Student: What chemical problem does this site on a Streptomycetaceae 2Fe-2S iron-sulfur cluster-binding protein pose?

Tutor: It sets cysteine-bearing loops with exposed nonpolar groups beside an acidic helical stretch, so a binder must accommodate both greasy and charged surfaces. The structures and binding effects here are computed estimates that experiments would have to confirm.

Student: The target is: MTGQAHVTAADGNTRTVPVRYGVKLMPELRSARVGVVGMCGGNAACGTCHVYVSPSWLGALKAPGTDEADMLDELESRSPQSRLACQIAFGPELDGIELAVAPHD

The starting nanobody, numbered sequentially along its chain, is: QVQLQESGGGLVQAGGSLRLSCAASGTISSIHSMGWYRQAPGKEREFVATIVSSGRTMYADSVKGRFTISRDNAKNTVYLQMNSLKPEDTAVYYCAVLILKGRVIVYWGQGTQVTVSS

Computed backbone of the complex, before any changes:
């Protein structure tokens, strides 16, 4: 099963990216070439999958775990909307999620 | 223009220990993190450990409790202490420097072989 994410890419253009239910966002965004790097492979250990989640969608996300929160604290471009895409599991409750690729500090 | 020199690899029996070193030299701006990755034959390179410029450390689940990353800022050197080594730790270990400066910039070392025999 597949839903959609509405992603503002690093180039400023918004794209609709298909995302399979039950997987993390980072690999799907990396494959869509929107500007997510994912250097550490999803371990919340590099910060290269940093995104801003639209305020209307923040309430649908689980709170960041300790590793994610710690890594976000290390990012200069962090904001209240910041998440690591490798730590967001996609499911039907997130279908249509709106997010933007964050600057790499 | 960052050059990375790894050392400390070798052959060790299961249960043994090794200490890897990675010295960074050249023109170094703001380093976000330094870390270790490894690649076993036929597998993708995987994350092992990182130390962020603040001093915070993070580890892959497979190495937690066995490996310790540390840094000597005066020498621009990062270390990986590997204890309780297992045959599945056999890989080429790469040092990496990550810089976030409007884009992702990664420097890699040449790699050092670690072989753990049973």
């Amino acid at each position: 099963m597949t839903g959609q994410a509405h992603v503002t890419a690093a180039d400023g253009n918004t794209r609709t990216v298909p995302v399979r239910y039950g997987v993390k966002l980072m690999p799907e965004l990396r494959s869509a070439r929107v500007g997510v790097v994912g250097m550490c492979g999803g371990n919340a250990a590099c910060g290269t999958c940093h995104v801003y989640v639209s305020p209307s969608w923040l309430g649908a996300l689980k709170a960041p775990g300790t590793d994610e929160a710690d890594m976000l604290d290390e990012l200069e471009s962090r904001s209240p909307q910041s998440r690591l895409a490798c730590q967001i599991a996609f499911g039907p409750e997130l279908d249509g999620i709106e997010l933007a690729v964050a600057p790499h500090d | 223009q960052v050059q990375l020199q790894e050392s400390g690899g070798g052959l060790v029996q299961a249960g043994g220990s090794l200490r890897l070193s990675c010295a960074a030299s050249g023109t170094i701006s703001s380093i976000h993190s330094m870390g270790w990755y490894r690649q076993a034959p036929g597998k993708e390179r995987e994350f092992v450990a990182t130390i962020v410029s603040s001093g915070r450390t993070m580890y892959a689940d497979s190495v937690k409790g066995r490996f310790t990353i540390s840094r000597d800022n005066a020498k621009n050197t990062v270390y990986l202490q590997m204890n309780s080594l297992k045959p599945e730790d056999t890989a080429v270990y790469y040092c990496a420097v990550l810089i976030l400066k409007g884009r992702v910039i990664v420097y890699w070392g040449q790699g050092t072989q670690v072989t753990v025999s049973s």

What does S54H+K101H do to the nanobody?

Tutor: It is predicted to bind far more weakly. In CDR2, H54 keeps serine's hydrogen bond to target E74 and adds packing. In CDR3, H101 keeps the backbone bond to target H104. These contacts don't explain the loss.

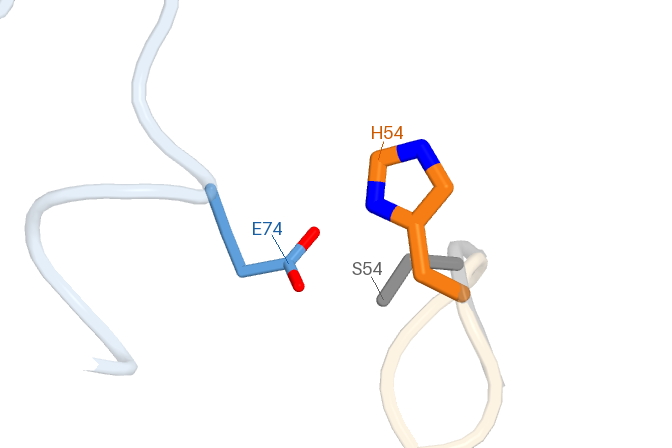
S54H beside target E74, with the old side chain gray, the new one orange and target residues blue. Throughout, dashed lines are the polar contacts of just the one model drawn; only those that persist from model to model count as bonds in the text.

Student: And L100D+V106M, both in CDR3?

Tutor: Predicted binding is greatly reduced, with no reliable pose. L100 originally lies against target H104 and D105, and V106 against target M39. Aspartate might repel D105, though either replacement could be responsible.

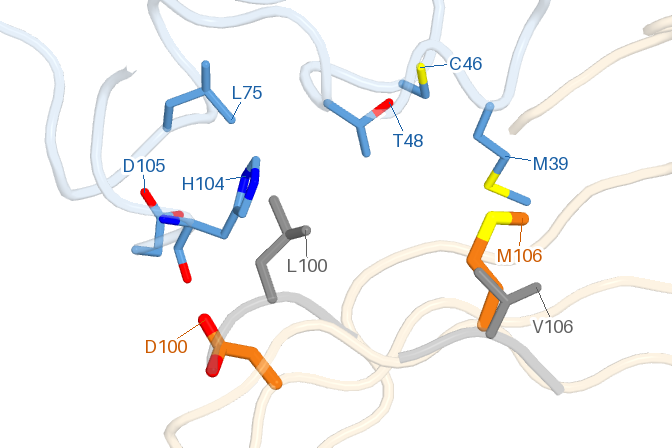
L100D+V106M on the earlier design's pose, near target M39, H104 and D105.

Student: How does R56L+G102T fare?

Tutor: It comes out behind in the prediction. Leucine still touches target D70 and E74 but cannot form arginine's salt bridges. The backbone bonds from binder positions 101 and 102 to target H104 also vanish, perhaps because threonine cannot bend as glycine does.

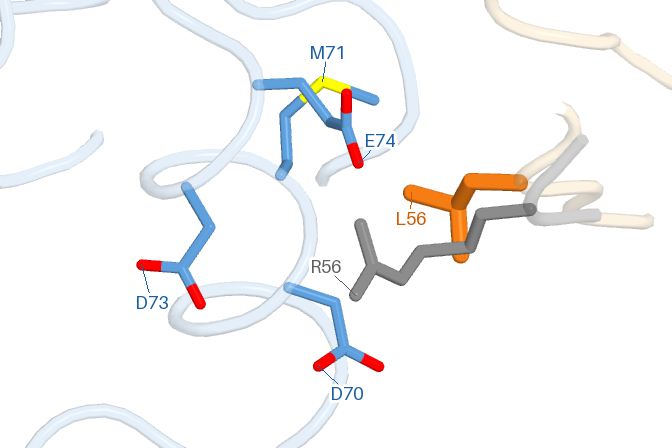
R56L near target D70 and E74.

Student: What about L98I+R103M in CDR3?

Tutor: The calculation strongly disfavors it. L98 reaches target M39, C46 and T48, whereas isoleucine, which branches nearer the backbone, reaches only M39. Position 103 just grazes target H104 either way, so poorer packing at 98 is a plausible cause.

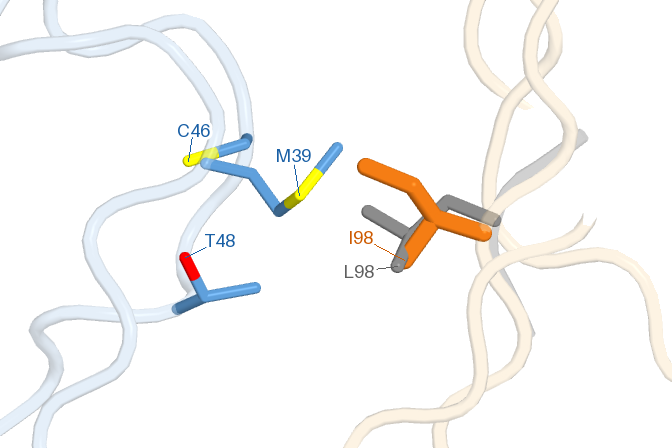
L98I near target M39, C46 and T48.

Student: And S54R+R56T?

Tutor: This variant is predicted to bind more tightly and becomes the best design so far. R54 goes beyond serine's hydrogen bond, making a salt bridge with target E74 and a bond to the backbone of target D73. T56 gives up arginine's salt bridges but hydrogen-bonds to E74. The pair may simply fit around that glutamate better.

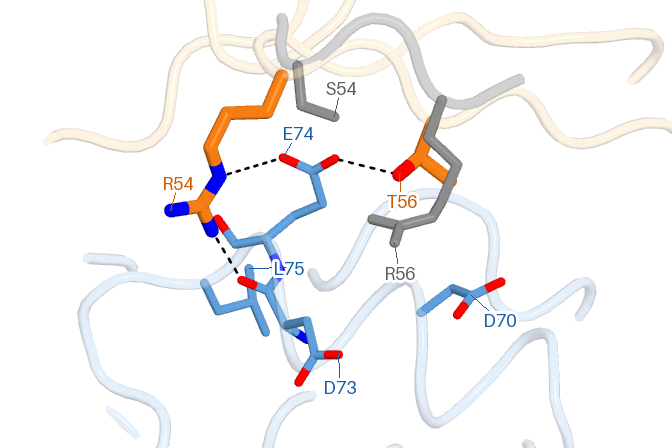
S54R+R56T near target D70, D73 and E74.

Student: What happens when S53K+R54L is added?

Tutor: Predicted binding is improved, making this the best design so far and the base for what follows. S53 only brushes target E74, while K53 forms a salt bridge with target E76. L54 loses arginine's salt bridge and D73 bond but keeps its packing and backbone bond to E74, and binder G55 adds another backbone bond there. The charge may be better placed at 53.

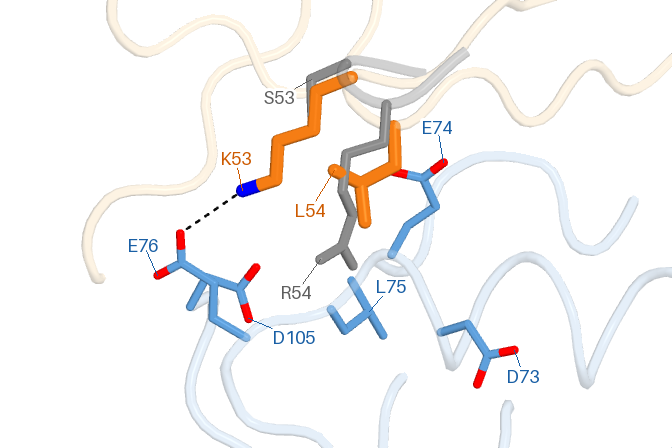
S53K+R54L near target D73, E74 and E76.

Student: How about L100D+G102Y?

Tutor: It falls far behind in the prediction, and its placement is uncertain. L100 sits loosely among target C46, T48, L75, H104 and D105, while G102 bonds to the H104 backbone. Negative charge may suit that space poorly, or tyrosine may distort the loop.

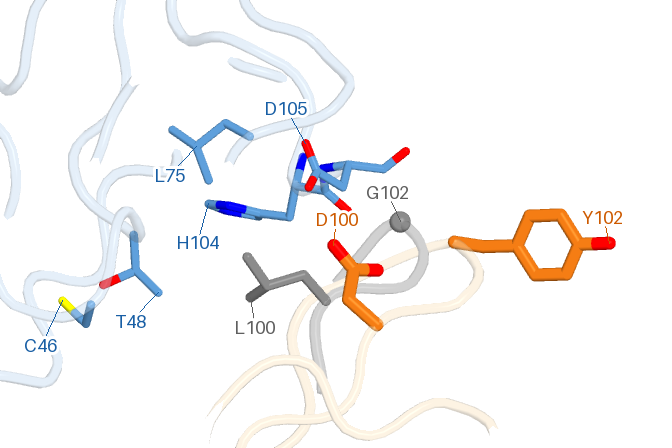
L100D+G102Y on the earlier design's pose, near target L75, H104 and D105.

Student: What does H32F+V104P do?

Tutor: It is predicted to bind much worse. In CDR1, phenylalanine gains packing on target M71, E74 and L75 but cannot make histidine's hydrogen bond to the target C46 backbone. Proline retains valine's contacts with target V37, T48 and H104, yet binder K101 loses its backbone bond. The lost bonds may outweigh the added packing.

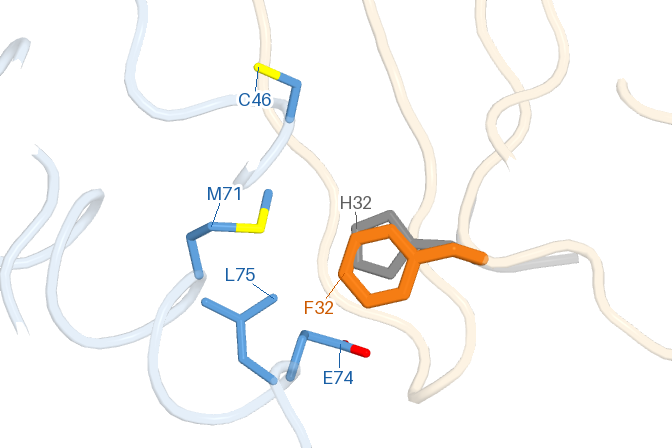
H32F near target C46, M71, E74 and L75.

Student: And H32R+V106F?

Tutor: Predicted binding drops sharply, without a trustworthy pose. Both side chains grow, so arginine may not fit where histidine bonds to target C46, or phenylalanine may crowd target M39.

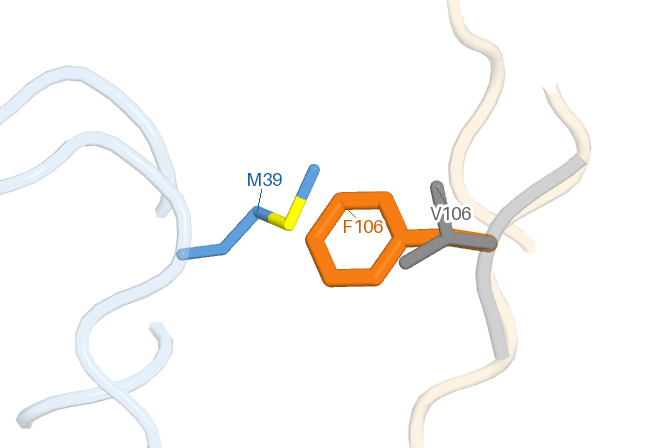
V106F on the earlier design's pose, beside target M39.

Student: What of L54A+L100R?

Tutor: It is heavily disfavored by the calculation, which finds no dependable arrangement. Alanine offers less surface to target E74. Arginine might seem suited to nearby target D105, but the space around L100 is partly nonpolar and may reject charge.

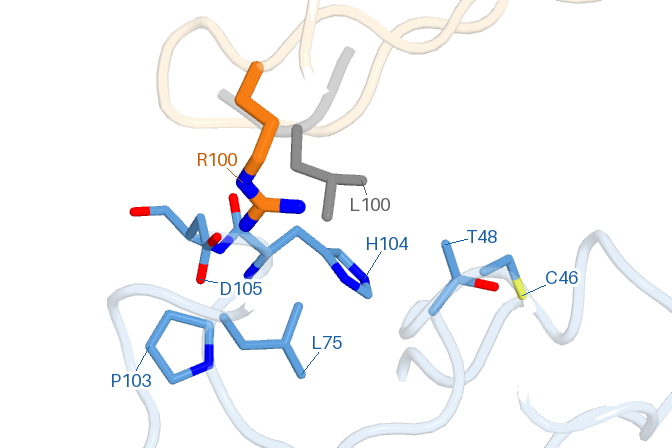
L100R on the earlier design's pose, near target L75, H104 and D105.

Student: How does T56V+L100V compare?

Tutor: It is predicted to bind far more weakly, with its pose unresolved. Valine resembles threonine but lacks the hydroxyl that bonds to target E74. At 100, it shortens leucine's already light reach toward the target. Either could matter.

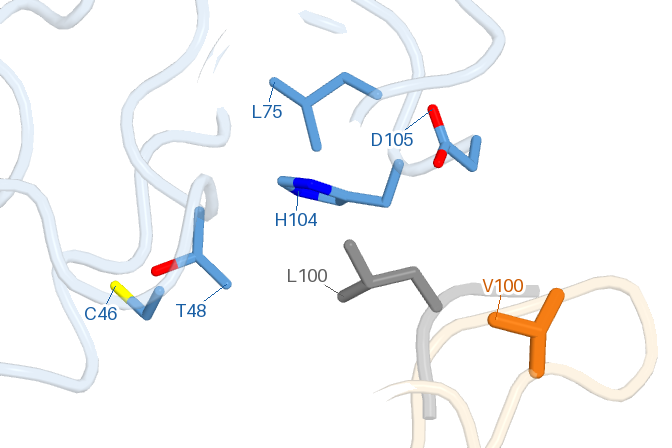
L100V on the earlier design's pose, near target C46, T48 and L75.

Student: And T56R+M58K, both in CDR2?

Tutor: The pair comes out far behind in the prediction. R56 exchanges threonine's hydrogen bonds for salt bridges with target D70, D73 and E74. K58 pairs with target D67 but loses methionine's contact with target M71. Meanwhile, binder K53 loses its salt bridge and G55 its backbone bond, suggesting that the new charges disturb the loop's fit.

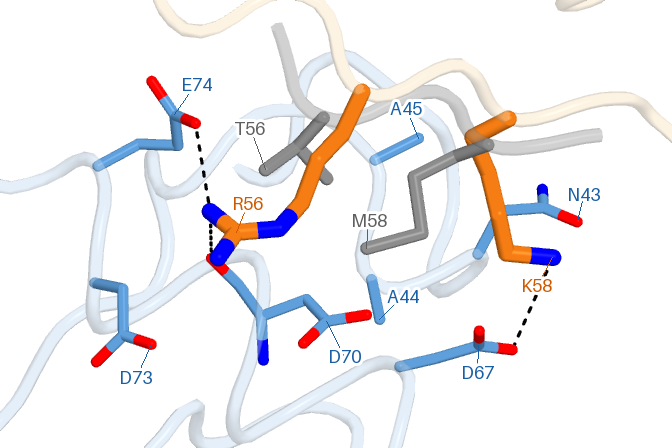
T56R+M58K near target D67, D70, D73 and E74.

Student: What about G55L+L98Y?

Tutor: Predicted binding is much reduced, and no convincing pose emerges. Leucine may disrupt the turn where G55 bonds to target E74, and tyrosine may be too bulky where L98 meets target C46.

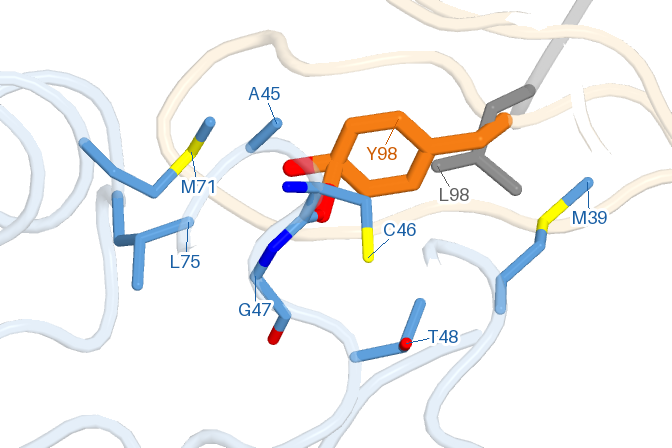
L98Y near target M39, C46 and T48.

Student: What does V52F+M58K give?

Tutor: It is predicted to bind worse. F52 extends valine's contact with target E74 to A45, C46 and M71. K58 keeps packing on A45 and M71 while adding backbone bonds and a D67 salt bridge. However, binder Y37, T50 and L98 lose contact with target C40, A45 and C46, respectively, so the gains may unseat neighboring residues.

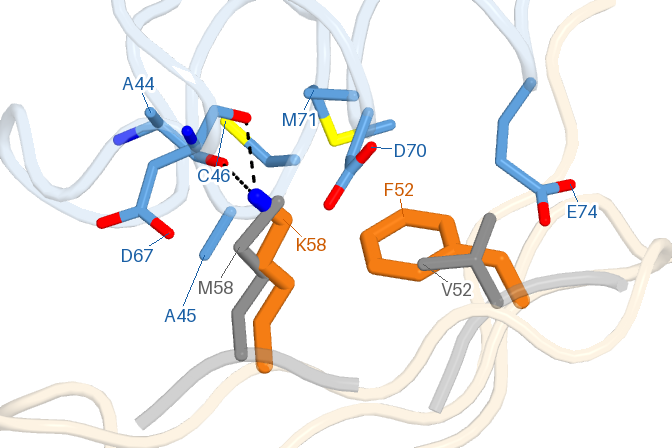
V52F+M58K near target A45, C46, D67 and M71.

Student: And T56D+V104P?

Tutor: The calculation strongly disfavors it and gives no reliable placement. Aspartate would face target D70 and E74, inviting repulsion where threonine hydrogen-bonds. Proline may also strain CDR3 beside target H104.

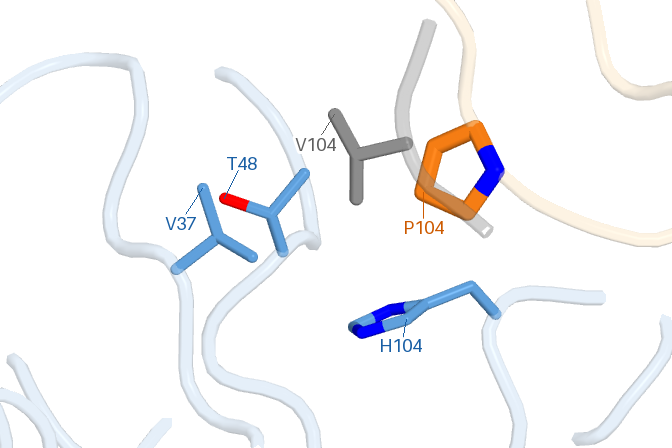
V104P on the earlier design's pose, near target V37, T48 and H104.

Student: How does H32M+K53S do?

Tutor: It lands far behind in the prediction, with a doubtful pose. Methionine cannot reproduce histidine's bond to target C46, and serine cannot form lysine's salt bridge with target E76. Their separate costs are unknown.

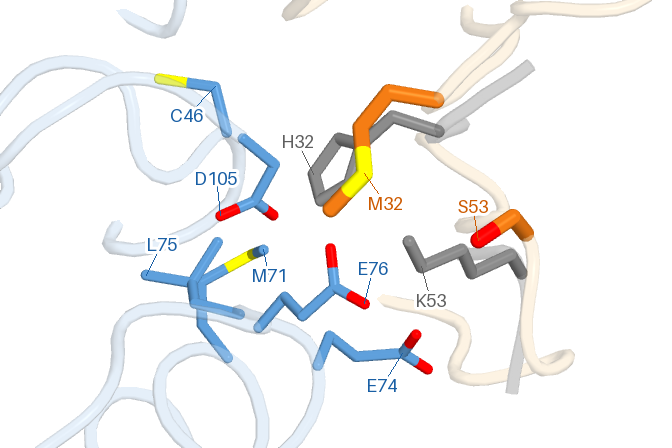
H32M+K53S near target C46 and E76.

Student: What about L54K+V104S?

Tutor: It is predicted to bind much more weakly. K54 keeps leucine's contacts with target E74 and adds a bond to the target D73 backbone. Serine trades valine's packing on target V37, T48 and H104 for a hydrogen bond to H104. Binder G55 and K101 lose backbone bonds too, so both loops may sit less well.

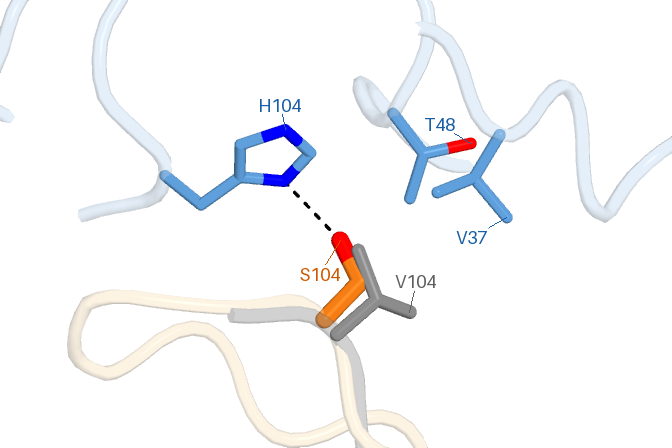
V104S near target V37, T48 and H104.

Student: Which design is best overall?

Tutor: The one carrying S53K+S54L+R56T, which is predicted to bind more tightly than the start: QVQLQESGGGLVQAGGSLRLSCAASGTISSIHSMGWYRQAPGKEREFVATIVKLGTTMYADSVKGRFTISRDNAKNTVYLQMNSLKPEDTAVYYCAVLILKGRVIVYWGQGTQVTVSS

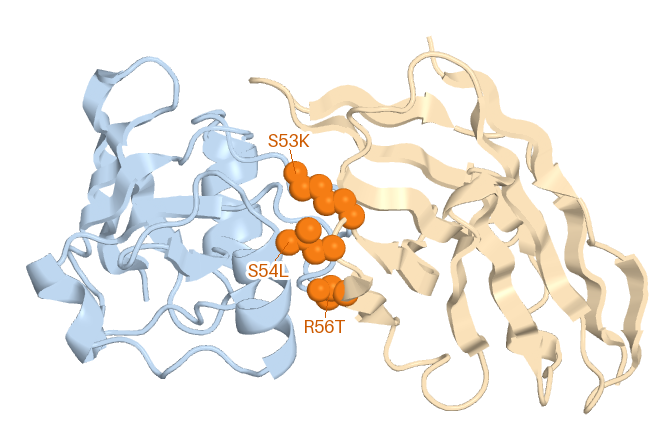
The final complex, with the target pale blue, the binder pale orange and side chains that differ from the start as orange spheres.

Student: What does this target want from a binder?

Tutor: Replacements came in pairs, so single-position preferences are inferences. Along the acidic stretch, the predictions favor a positive charge at binder 53 facing target E76, a small hydrogen-bond donor at 56, and the L54 and G55 backbones bonding to target E74. Binder M58 lies against target M71, with framework K64 pairing with target D67.

Over the target's loops, they favor keeping binder H32 bonded to the C46 backbone, aliphatic side chains like L98, L100, V104 and V106, and a CDR3 backbone free to pair with target H104 through positions 101 and 102. Framework aromatics Y37, F47 and W108 cover the patch around target M39 and C40.

They disfavor variants with charge at 100, aspartate at 56, lysine at 58, proline or serine at 104, or larger residues in place of G55 and G102. Extra salt bridges or bulk are not enough when existing contacts are lost.